Client: A lone tryptophan sits on a strand at the binding site of my target, a DUF2188 domain-containing protein from Gammaproteobacteria.

The target sequence is: MMIKVQHQDHQWQVVQPDAAPVPFESGASAFDFANDLARAHHAETGDSSGVRVEVGEAFVDAVHYD

The starting nanobody is: QVQLQESGGGLVQAGGSLRLSCAASGSVSNIRAMGWYRQAPGKLRELVAAITFSGNTQYADSVKGRFTISRDNAKNTVYLQMNSLKAEDTAVYYCNALRITYGDAAEYWGQGTQVTVSS

Co-folded model of the target and the binder:
């Protein structure tokens, strides 16, 4: 499962499959929230998970659990 | 602002190698990731490789095992070593940098360098 931390329209948000986006005022808060979700998903399911940070067209995979 | 200067593109025979370089200058203190994207005629620009400030790397499946991204810690410079080149690697290669702060983020792009692989 890939959780996304996005910067759009001067705003941060966390996006995961099948859920509404969650807005944040800071990138640090958005990343911490996304990282906790990815870690929990991996712990609960055993499936690979991670966090992707997206800024415009560009992105980087910042965290991976497997 | 961040300026990106690419170098190392050119014409090469299939099976050959090239090394791309990208140097970042300007407001470089909060660059958190750099990478390479490519765009072939008629296609969308796609990620080739990226490296984080911490040294984590990622690659497109089509280049794994053939391309290596690396970073010079002292110079805000990244490199793409491209080995075993194929005709389908022909594209304009763009350097990218992500500048990320607590309250904002920005992407920066180079002007691109042509890589042409002859069969």
């Amino acid at each position: 499962m890939m959780i996304k931390v996005q910067h759009q329209d001067h705003q941060w948000q966390v996006v995961q499959p099948d859920a509404a986006p969650v807005p944040f005022e800071s990138g640090a808060s958005a990343f911490d929230f996304a990282n906790d979700l990815a870690r929990a998903h991996h712990a609960e399911t055993g499936d690979s998970s991670g966090v992707r940070v997206e800024v415009g067209e560009a992105f980087v995979d910042a965290v991976h659990y497997d | 602002q961040v300026q990106l200067q690419e170098s190392g593109g050119g014409l090469v025979q299939a099976g050959g190698s090239l090394r791309l370089s990208c140097a970042a200058s300007g407001s470089v203190s909060n660059i958190r990731a750099m990478g390479w994207y490519r765009q072939a005629p008629g296609k969308l620009r796609e990620l080739v490789a990226a490296i984080t400030f911490s040294g984590n790397t990622q690659y497109a499946d089509s280049v794994k095992g053939r391309f290596t991204i690396s970073r010079d810690n002292a110079k805000n410079t990244v490199y793409l070593q491209m080995n075993s080149l194929k005709a389908e690697d022909t594209a304009v290669y763009y350097c990218n940098a992500l500048r990320i702060t607590y309250g904002d983020a920005a992407e920066y792009w180079g002007q691109g360098t042509q890589v042409t692989v002859s069969s």

How do they meet?

Consultant: Every structure and binding outcome here is computed; nothing is measured. Numbering is sequential along each chain, not by an antibody scheme. The binder's CDR3 loop covers target Trp12 and Val55, while its framework meets target Glu57 to Phe59.

Client: What does the binder variant Ala33→Arg/Gln58→Arg/Glu107→Gln do to binding?

Consultant: Improvement, predicted to be large, so it becomes the reference, the design we build on and compare against. In CDR2, Arg58 turns hydrogen bonding with target Asp61 into a salt bridge and rests against target His64. In CDR1, residue 33 leaves target Val60 for Ala62 and the Asp61 backbone. In CDR3, residue 107 moves from target residues 55–58 to Val60.

The pose shifts, giving up framework contacts and bringing binder Arg32 to target Phe31 and Asp32. Added positive charge plausibly suits this acidic surface, but no mutation earns the credit alone.

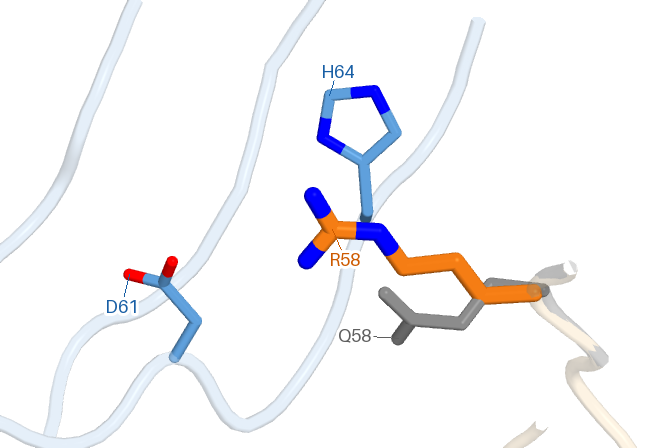
Gln58→Arg is shown with the old binder laid onto the new pose, the old side chain gray, the new orange, and target Asp61 and His64 blue. Throughout, dashed lines are the polar contacts of just the one model drawn; the text counts only contacts that most of the models share.

Client: Rank Ser54→Ile/Arg58→Tyr against the reference: which binds more strongly?

Consultant: The reference, by a wide predicted margin. In CDR2, Ser54 only grazes target Asn35, whereas Arg58 makes a salt bridge that neutral tyrosine cannot. That loss is a possible cause, though the variant has no reliable pose to inspect.

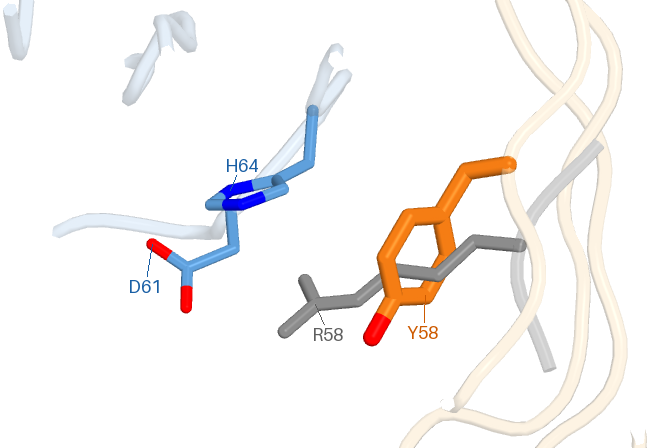
Arg58→Tyr is shown beside target Asp61 and His64.

Client: Does Arg58→Gln/Tyr102→Phe/Ala105→Phe leave binding unchanged?

Consultant: No, predicted binding falls sharply. Gln58 stays with target His64 but lacks the salt bridge. In CDR3, Phe102 keeps a backbone hydrogen bond to target Trp12 while losing target Glu25, Ser26 and Gly27. Residue 105 leaves that tryptophan for a target patch including Val53, Val55 and Phe59. The pose shifts, perhaps to accommodate the bulk.

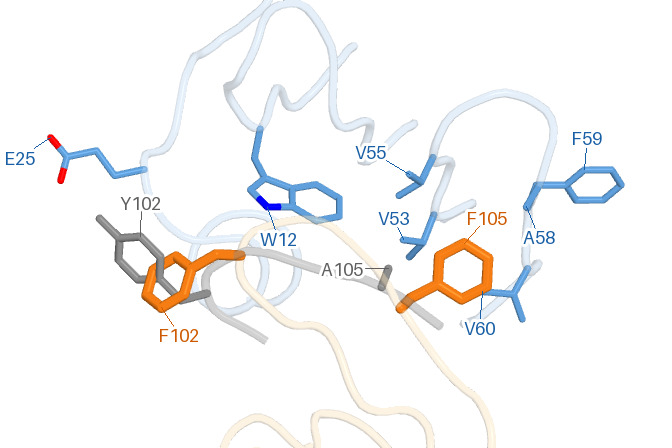
Ala105→Phe/Tyr102→Phe is shown with target residues including Trp12, Glu25, Val55 and Phe59.

Client: Is Arg32→Gln/Ile100→Thr/Tyr102→Glu better, worse or the same?

Consultant: Much worse in the prediction, with no dependable placement. In the reference, Arg32 pairs with target Asp32, and CDR3's Ile100 lies against target Gly27, Phe31 and Val53. Removing that charge, putting polar threonine on a hydrophobic patch and replacing the Tyr102 ring could each contribute.

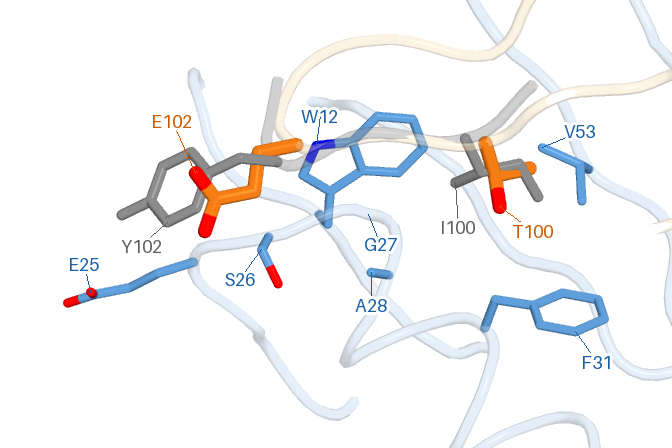
Tyr102→Glu/Ile100→Thr appears with target residues including Glu25, Gly27, Phe31 and Val53.

Client: Can Arg58→Pro/Ile100→Val out-bind the reference?

Consultant: No, it is predicted to fall far short, and its pose is uncertain. Proline cannot pair with target Asp61 and may distort the binder's strand, while valine shortens a hydrophobic side chain. This round cannot separate those effects.

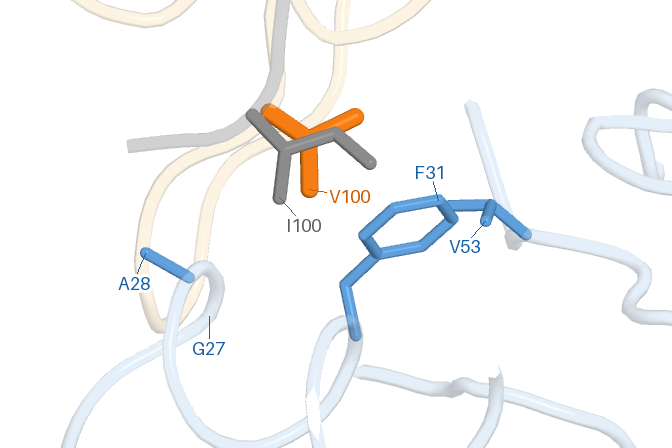
Ile100→Val is laid onto the earlier pose beside target Gly27, Ala28, Phe31 and Val53.

Client: Give me a verdict on the effect of Arg58→Tyr/Thr101→Met.

Consultant: Decline, and a steep one as modelled, without a trustworthy pose. CDR3's Thr101 bonds backbone to backbone with target Gly27 and Ala28, which methionine could do in principle. Suspicion therefore falls on losing Arg58 again.

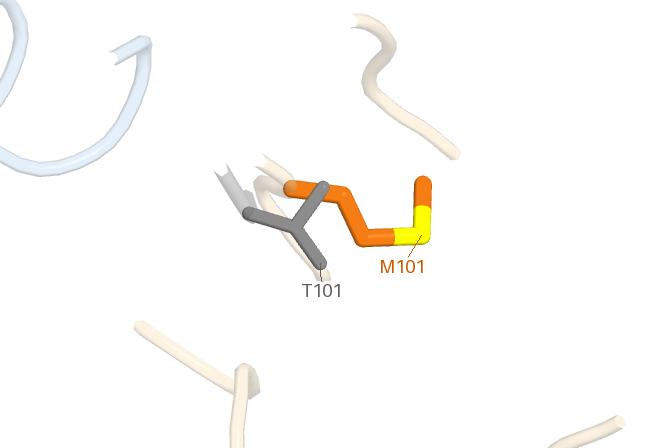
Thr101→Met is shown with no target residue near enough to draw.

Client: Which binds more strongly, Arg33→Ala/Leu98→Gly/Tyr102→Ala or the reference?

Consultant: The reference is expected to be far stronger. Arg33 and CDR3's Leu98 both touch target Ala62, and Tyr102 lies along target Glu25 and Ser26. Cutting all three back probably removes too much surface, and glycine may loosen the loop. No convincing complex emerges.

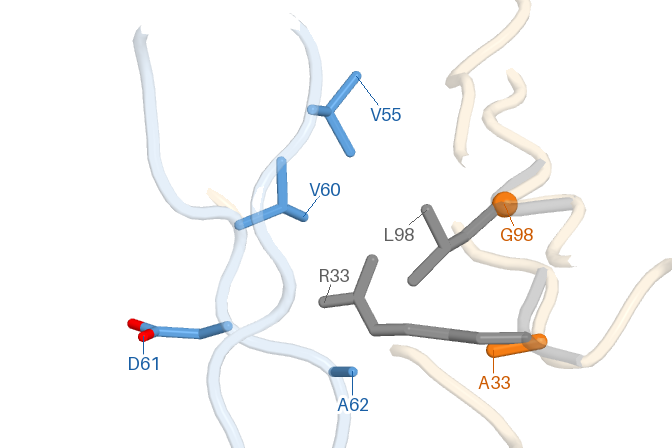
Arg33→Ala/Leu98→Gly is laid onto the earlier pose near target Val55, Val60, Asp61 and Ala62.

Client: Is binding unchanged with Asn56→Met/Arg58→Gln/Tyr102→Leu?

Consultant: No, computed binding drops greatly and the placement is unresolved. CDR2's Asn56 normally touches target Tyr65 and hydrogen-bonds to the target's His64 backbone. These mutations put that bond at risk, along with the polar links to target Asp61 and Glu25.

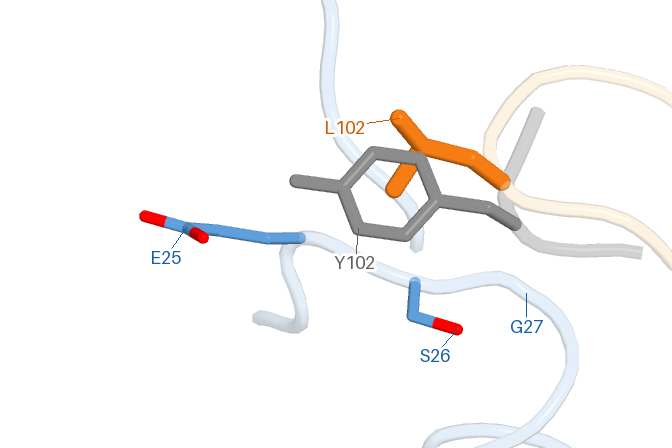
Tyr102→Leu is shown with target Glu25, Ser26 and Gly27.

Client: Is Asn56→Ile/Tyr102→Asp/Gly103→Asp better, worse or the same?

Consultant: Better in the prediction, and it becomes the reference. Ile56 trades a hydrogen bond for hydrophobic contact with target Val63, still touching Tyr65, and binder Thr52 also reaches that valine. Asp102 gives up target Glu25 but hydrogen-bonds to Ser26, keeping its backbone bonds to target Trp12 and Gly27. Its neighbor Asp103 loses glycine's backbone bond to target His7 and only skims the surface. The gain may come from either loop.

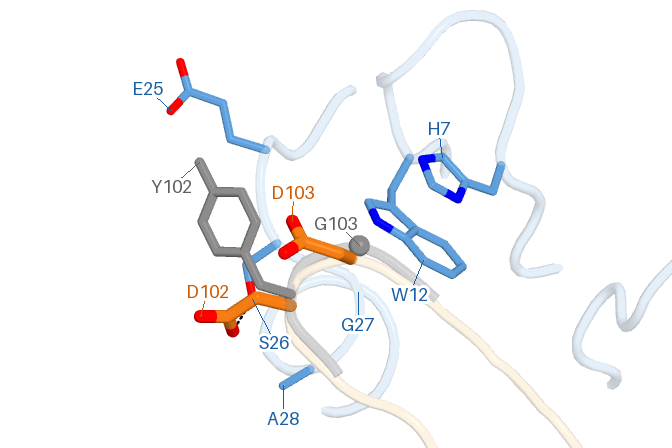
Tyr102→Asp/Gly103→Asp appears with target His7, Trp12 and Glu25 through Ala28.

Client: Can Arg32→Pro/Arg33→Tyr/Asp104→Ser beat this reference?

Consultant: No, its predicted binding is far weaker, with no settled pose. CDR3's Asp104 merely brushes target Trp12, so CDR1 is the likelier cause. Its arginines engage target Asp32 and Asp61, and proline both removes a charge and constrains the loop.

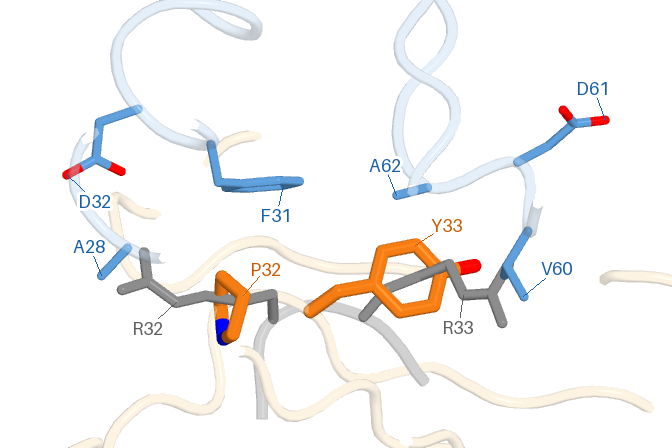
Arg33→Tyr/Arg32→Pro is shown with target residues including Phe31, Asp32, Asp61 and Ala62.

Client: Sum up Arg58→Gln/Leu98→Ala/Asp102→Gly.

Consultant: Decline, computed to be large. The variant cannot be placed reliably, but its side chains seem poorly equipped to keep the salt bridge to target Asp61, the contact with target Ala62 and the hydrogen bond to target Ser26.

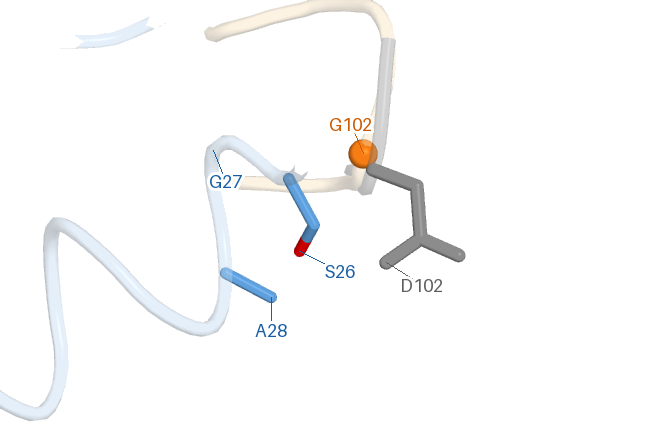
Asp102→Gly is shown beside target Ser26, Gly27 and Ala28.

Client: How does Arg58→Lys/Asp104→Pro rank against the reference?

Consultant: The reference is predicted to bind much more strongly. Lysine keeps the charge facing target Asp61 but lacks arginine's broad, flat hydrogen-bonding group. Alternatively, proline may bend CDR3 near target Trp12. Without a credible pose, both explanations stay open.

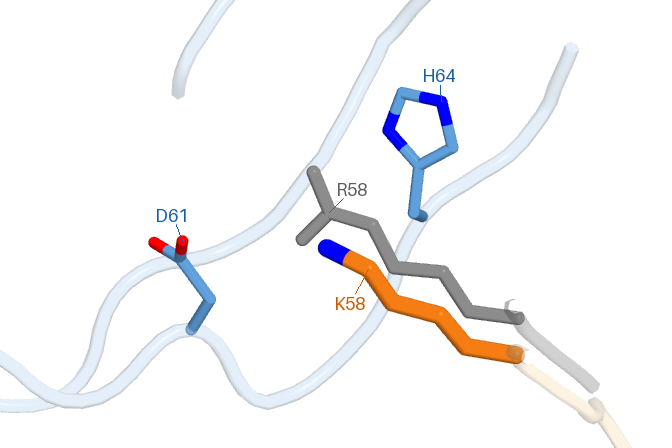
Arg58→Lys is shown beside target Asp61 and His64.

Client: Does binding stay the same with Arg33→Asp/Phe53→Ser/Ile100→Val?

Consultant: No, modelled binding goes far down. Residue 33 leaves target Asp61 and Ala62 for Phe31, and binder Arg58 loses its salt bridge, suggesting that an acid is unwelcome here. Val100 keeps target Val53 but exchanges Gly27 and Phe31 for Trp12. Binder residue 53, in CDR2, has no consistent contact either way.

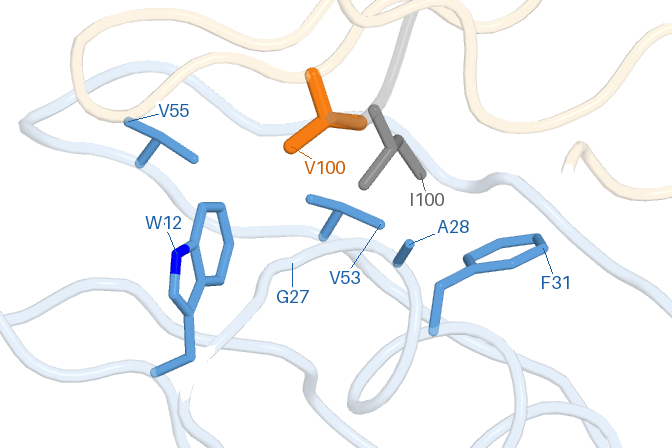
Ile100→Val appears with target residues including Trp12, Gly27, Phe31 and Val53.

Client: Is Arg33→Glu/Ile56→Leu/Leu98→Met better, worse or the same?

Consultant: Far worse, by prediction. Glu33 touches target Ala62 but drops the bond to the target's Asp61 backbone. Leu56 abandons target Val63 and Tyr65 for Arg39, and Met98 moves from target Ala62 to Val53 and Val60. Again an acid at binder position 33 accompanies loss of the Arg58 salt bridge, possibly through repulsion of target Asp61.

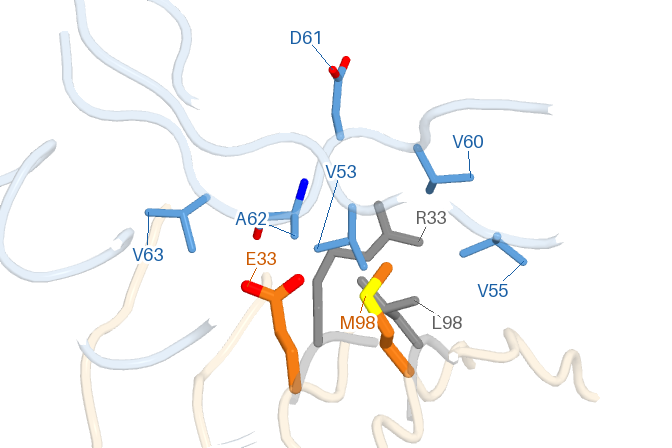
Leu98→Met/Arg33→Glu is shown with target Val53, Val55 and Val60 through Val63.

Client: Can Arg58→Glu/Asp103→Thr out-bind the reference?

Consultant: No, it is expected to fall well short. Residue 103 stays peripheral, while Glu58 retains target His64 without the salt bridge. Binder Thr52 and Ile56 also lose target Val63. Charge reversal near target Asp61 is the likeliest reason.

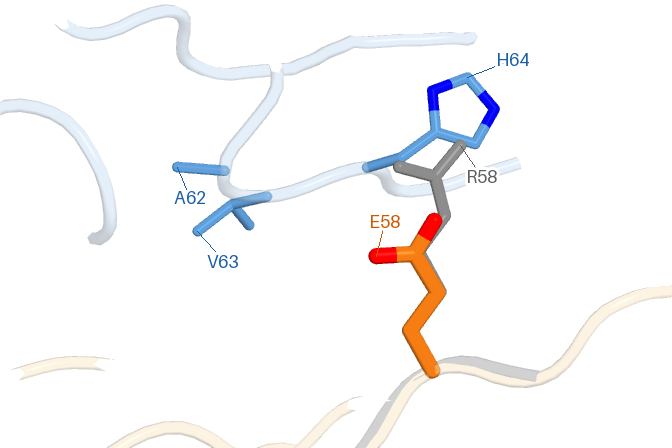
Arg58→Glu is shown with the old binder laid onto the new pose, near target Ala62, Val63 and His64.

Client: What is the verdict on Arg32→Lys/Ile100→Val?

Consultant: Improvement in predicted binding, making this the reference. Lys32 preserves the contact with target Phe31 and the salt bridge to Asp32. Val100 releases target Phe31 but holds Gly27 and Val53, and binder Leu98 now reaches target Val53 too. Smaller side chains may allow closer seating. The poor rounds with Val100 thus probably reflect its companion mutations.

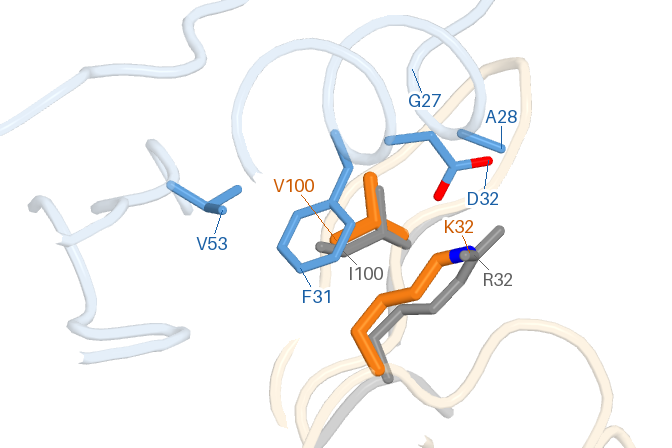
Ile100→Val/Arg32→Lys appears with target Gly27, Ala28, Phe31, Asp32 and Val53.

Client: Which is stronger, Asn30→Ile/Thr101→Tyr/Gln107→Met or the reference?

Consultant: The reference, by a large computed margin. CDR1's residue 30 loses a faint touch on target Ala28, and Tyr101 keeps its backbone bond to target Gly27 but not Ala28. Met107 adds target Val55 to Val60, yet binder Ile56 and Val100 slip off target Val63 and Val53, respectively. The added bulk may unseat the loops.

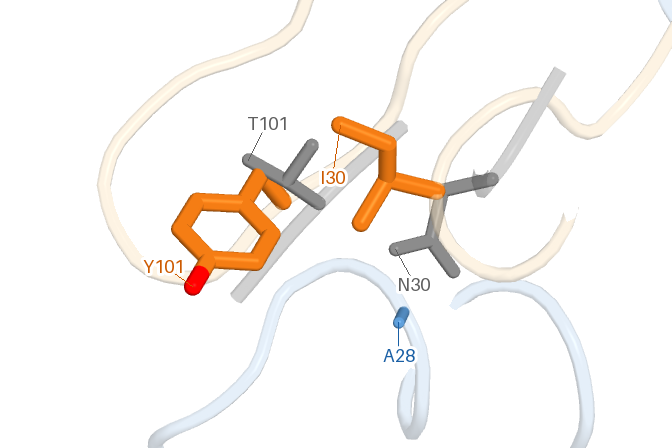
Thr101→Tyr/Asn30→Ile is shown beside target Ala28.

Client: Does Arg33→Ser/Thr101→Ser/Asp104→Asn leave binding unchanged?

Consultant: Yes, predicted binding is about the same, so the reference stays. Ser101 keeps the backbone bonds to target Gly27 and Ala28, and residue 104 still just grazes target Trp12. Ser33 loses the bond to target Asp61 and scarcely reaches Ala62, while binder Arg58 leans onto that aspartate. Arg33 therefore seems replaceable in this setting.

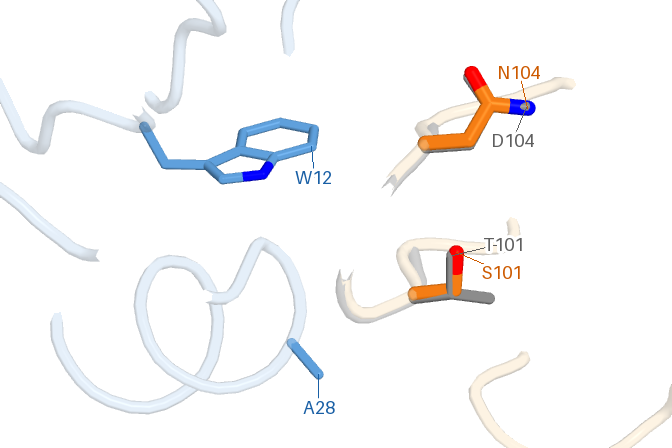
Thr101→Ser/Asp104→Asn is shown with target Trp12 and Ala28.

Client: Which design is best overall?

Consultant: The one from round sixteen, predicted to bind far better than the start. It carries Arg32→Lys/Ala33→Arg/Asn56→Ile/Gln58→Arg/Ile100→Val/Tyr102→Asp/Gly103→Asp/Glu107→Gln.

Its sequence is: QVQLQESGGGLVQAGGSLRLSCAASGSVSNIKRMGWYRQAPGKLRELVAAITFSGITRYADSVKGRFTISRDNAKNTVYLQMNSLKAEDTAVYYCNALRVTDDDAAQYWGQGTQVTVSS

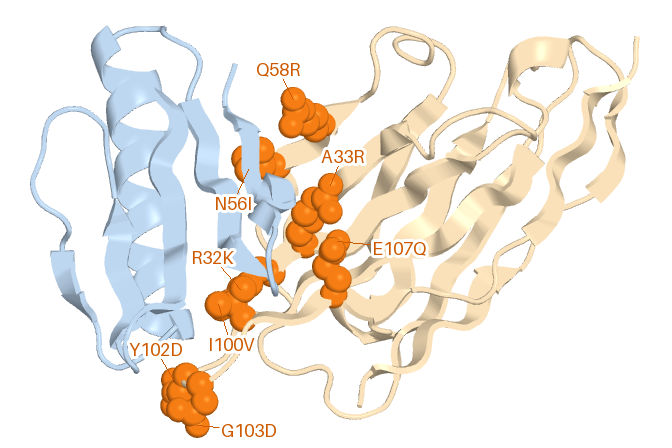
The whole final complex is shown with the target pale blue, the binder pale orange, and side chains that differ from the start as orange spheres.

Client: What does this target want from a binder?

Consultant: The predictions favor positive charges facing its aspartates: lysine or arginine at binder position 32 for target Asp32, and arginine at 58 for target Asp61. Every variant replacing Arg58 fares much worse, although each carries other mutations too.

They also favor moderate hydrophobic side chains: Ile56 against target Val63 and Tyr65, Leu98 and Val100 around target Val53, and Ala105 on target Trp12. Threonine or serine at binder position 101, followed by Asp102, suits backbone pairing with target Gly27 and Ala28.

With the caution that no mutation is assessed alone, the predictions argue against acids at binder positions 33 or 58, bulky residues at 101 or 105, shrinking Leu98, and prolines at the interface.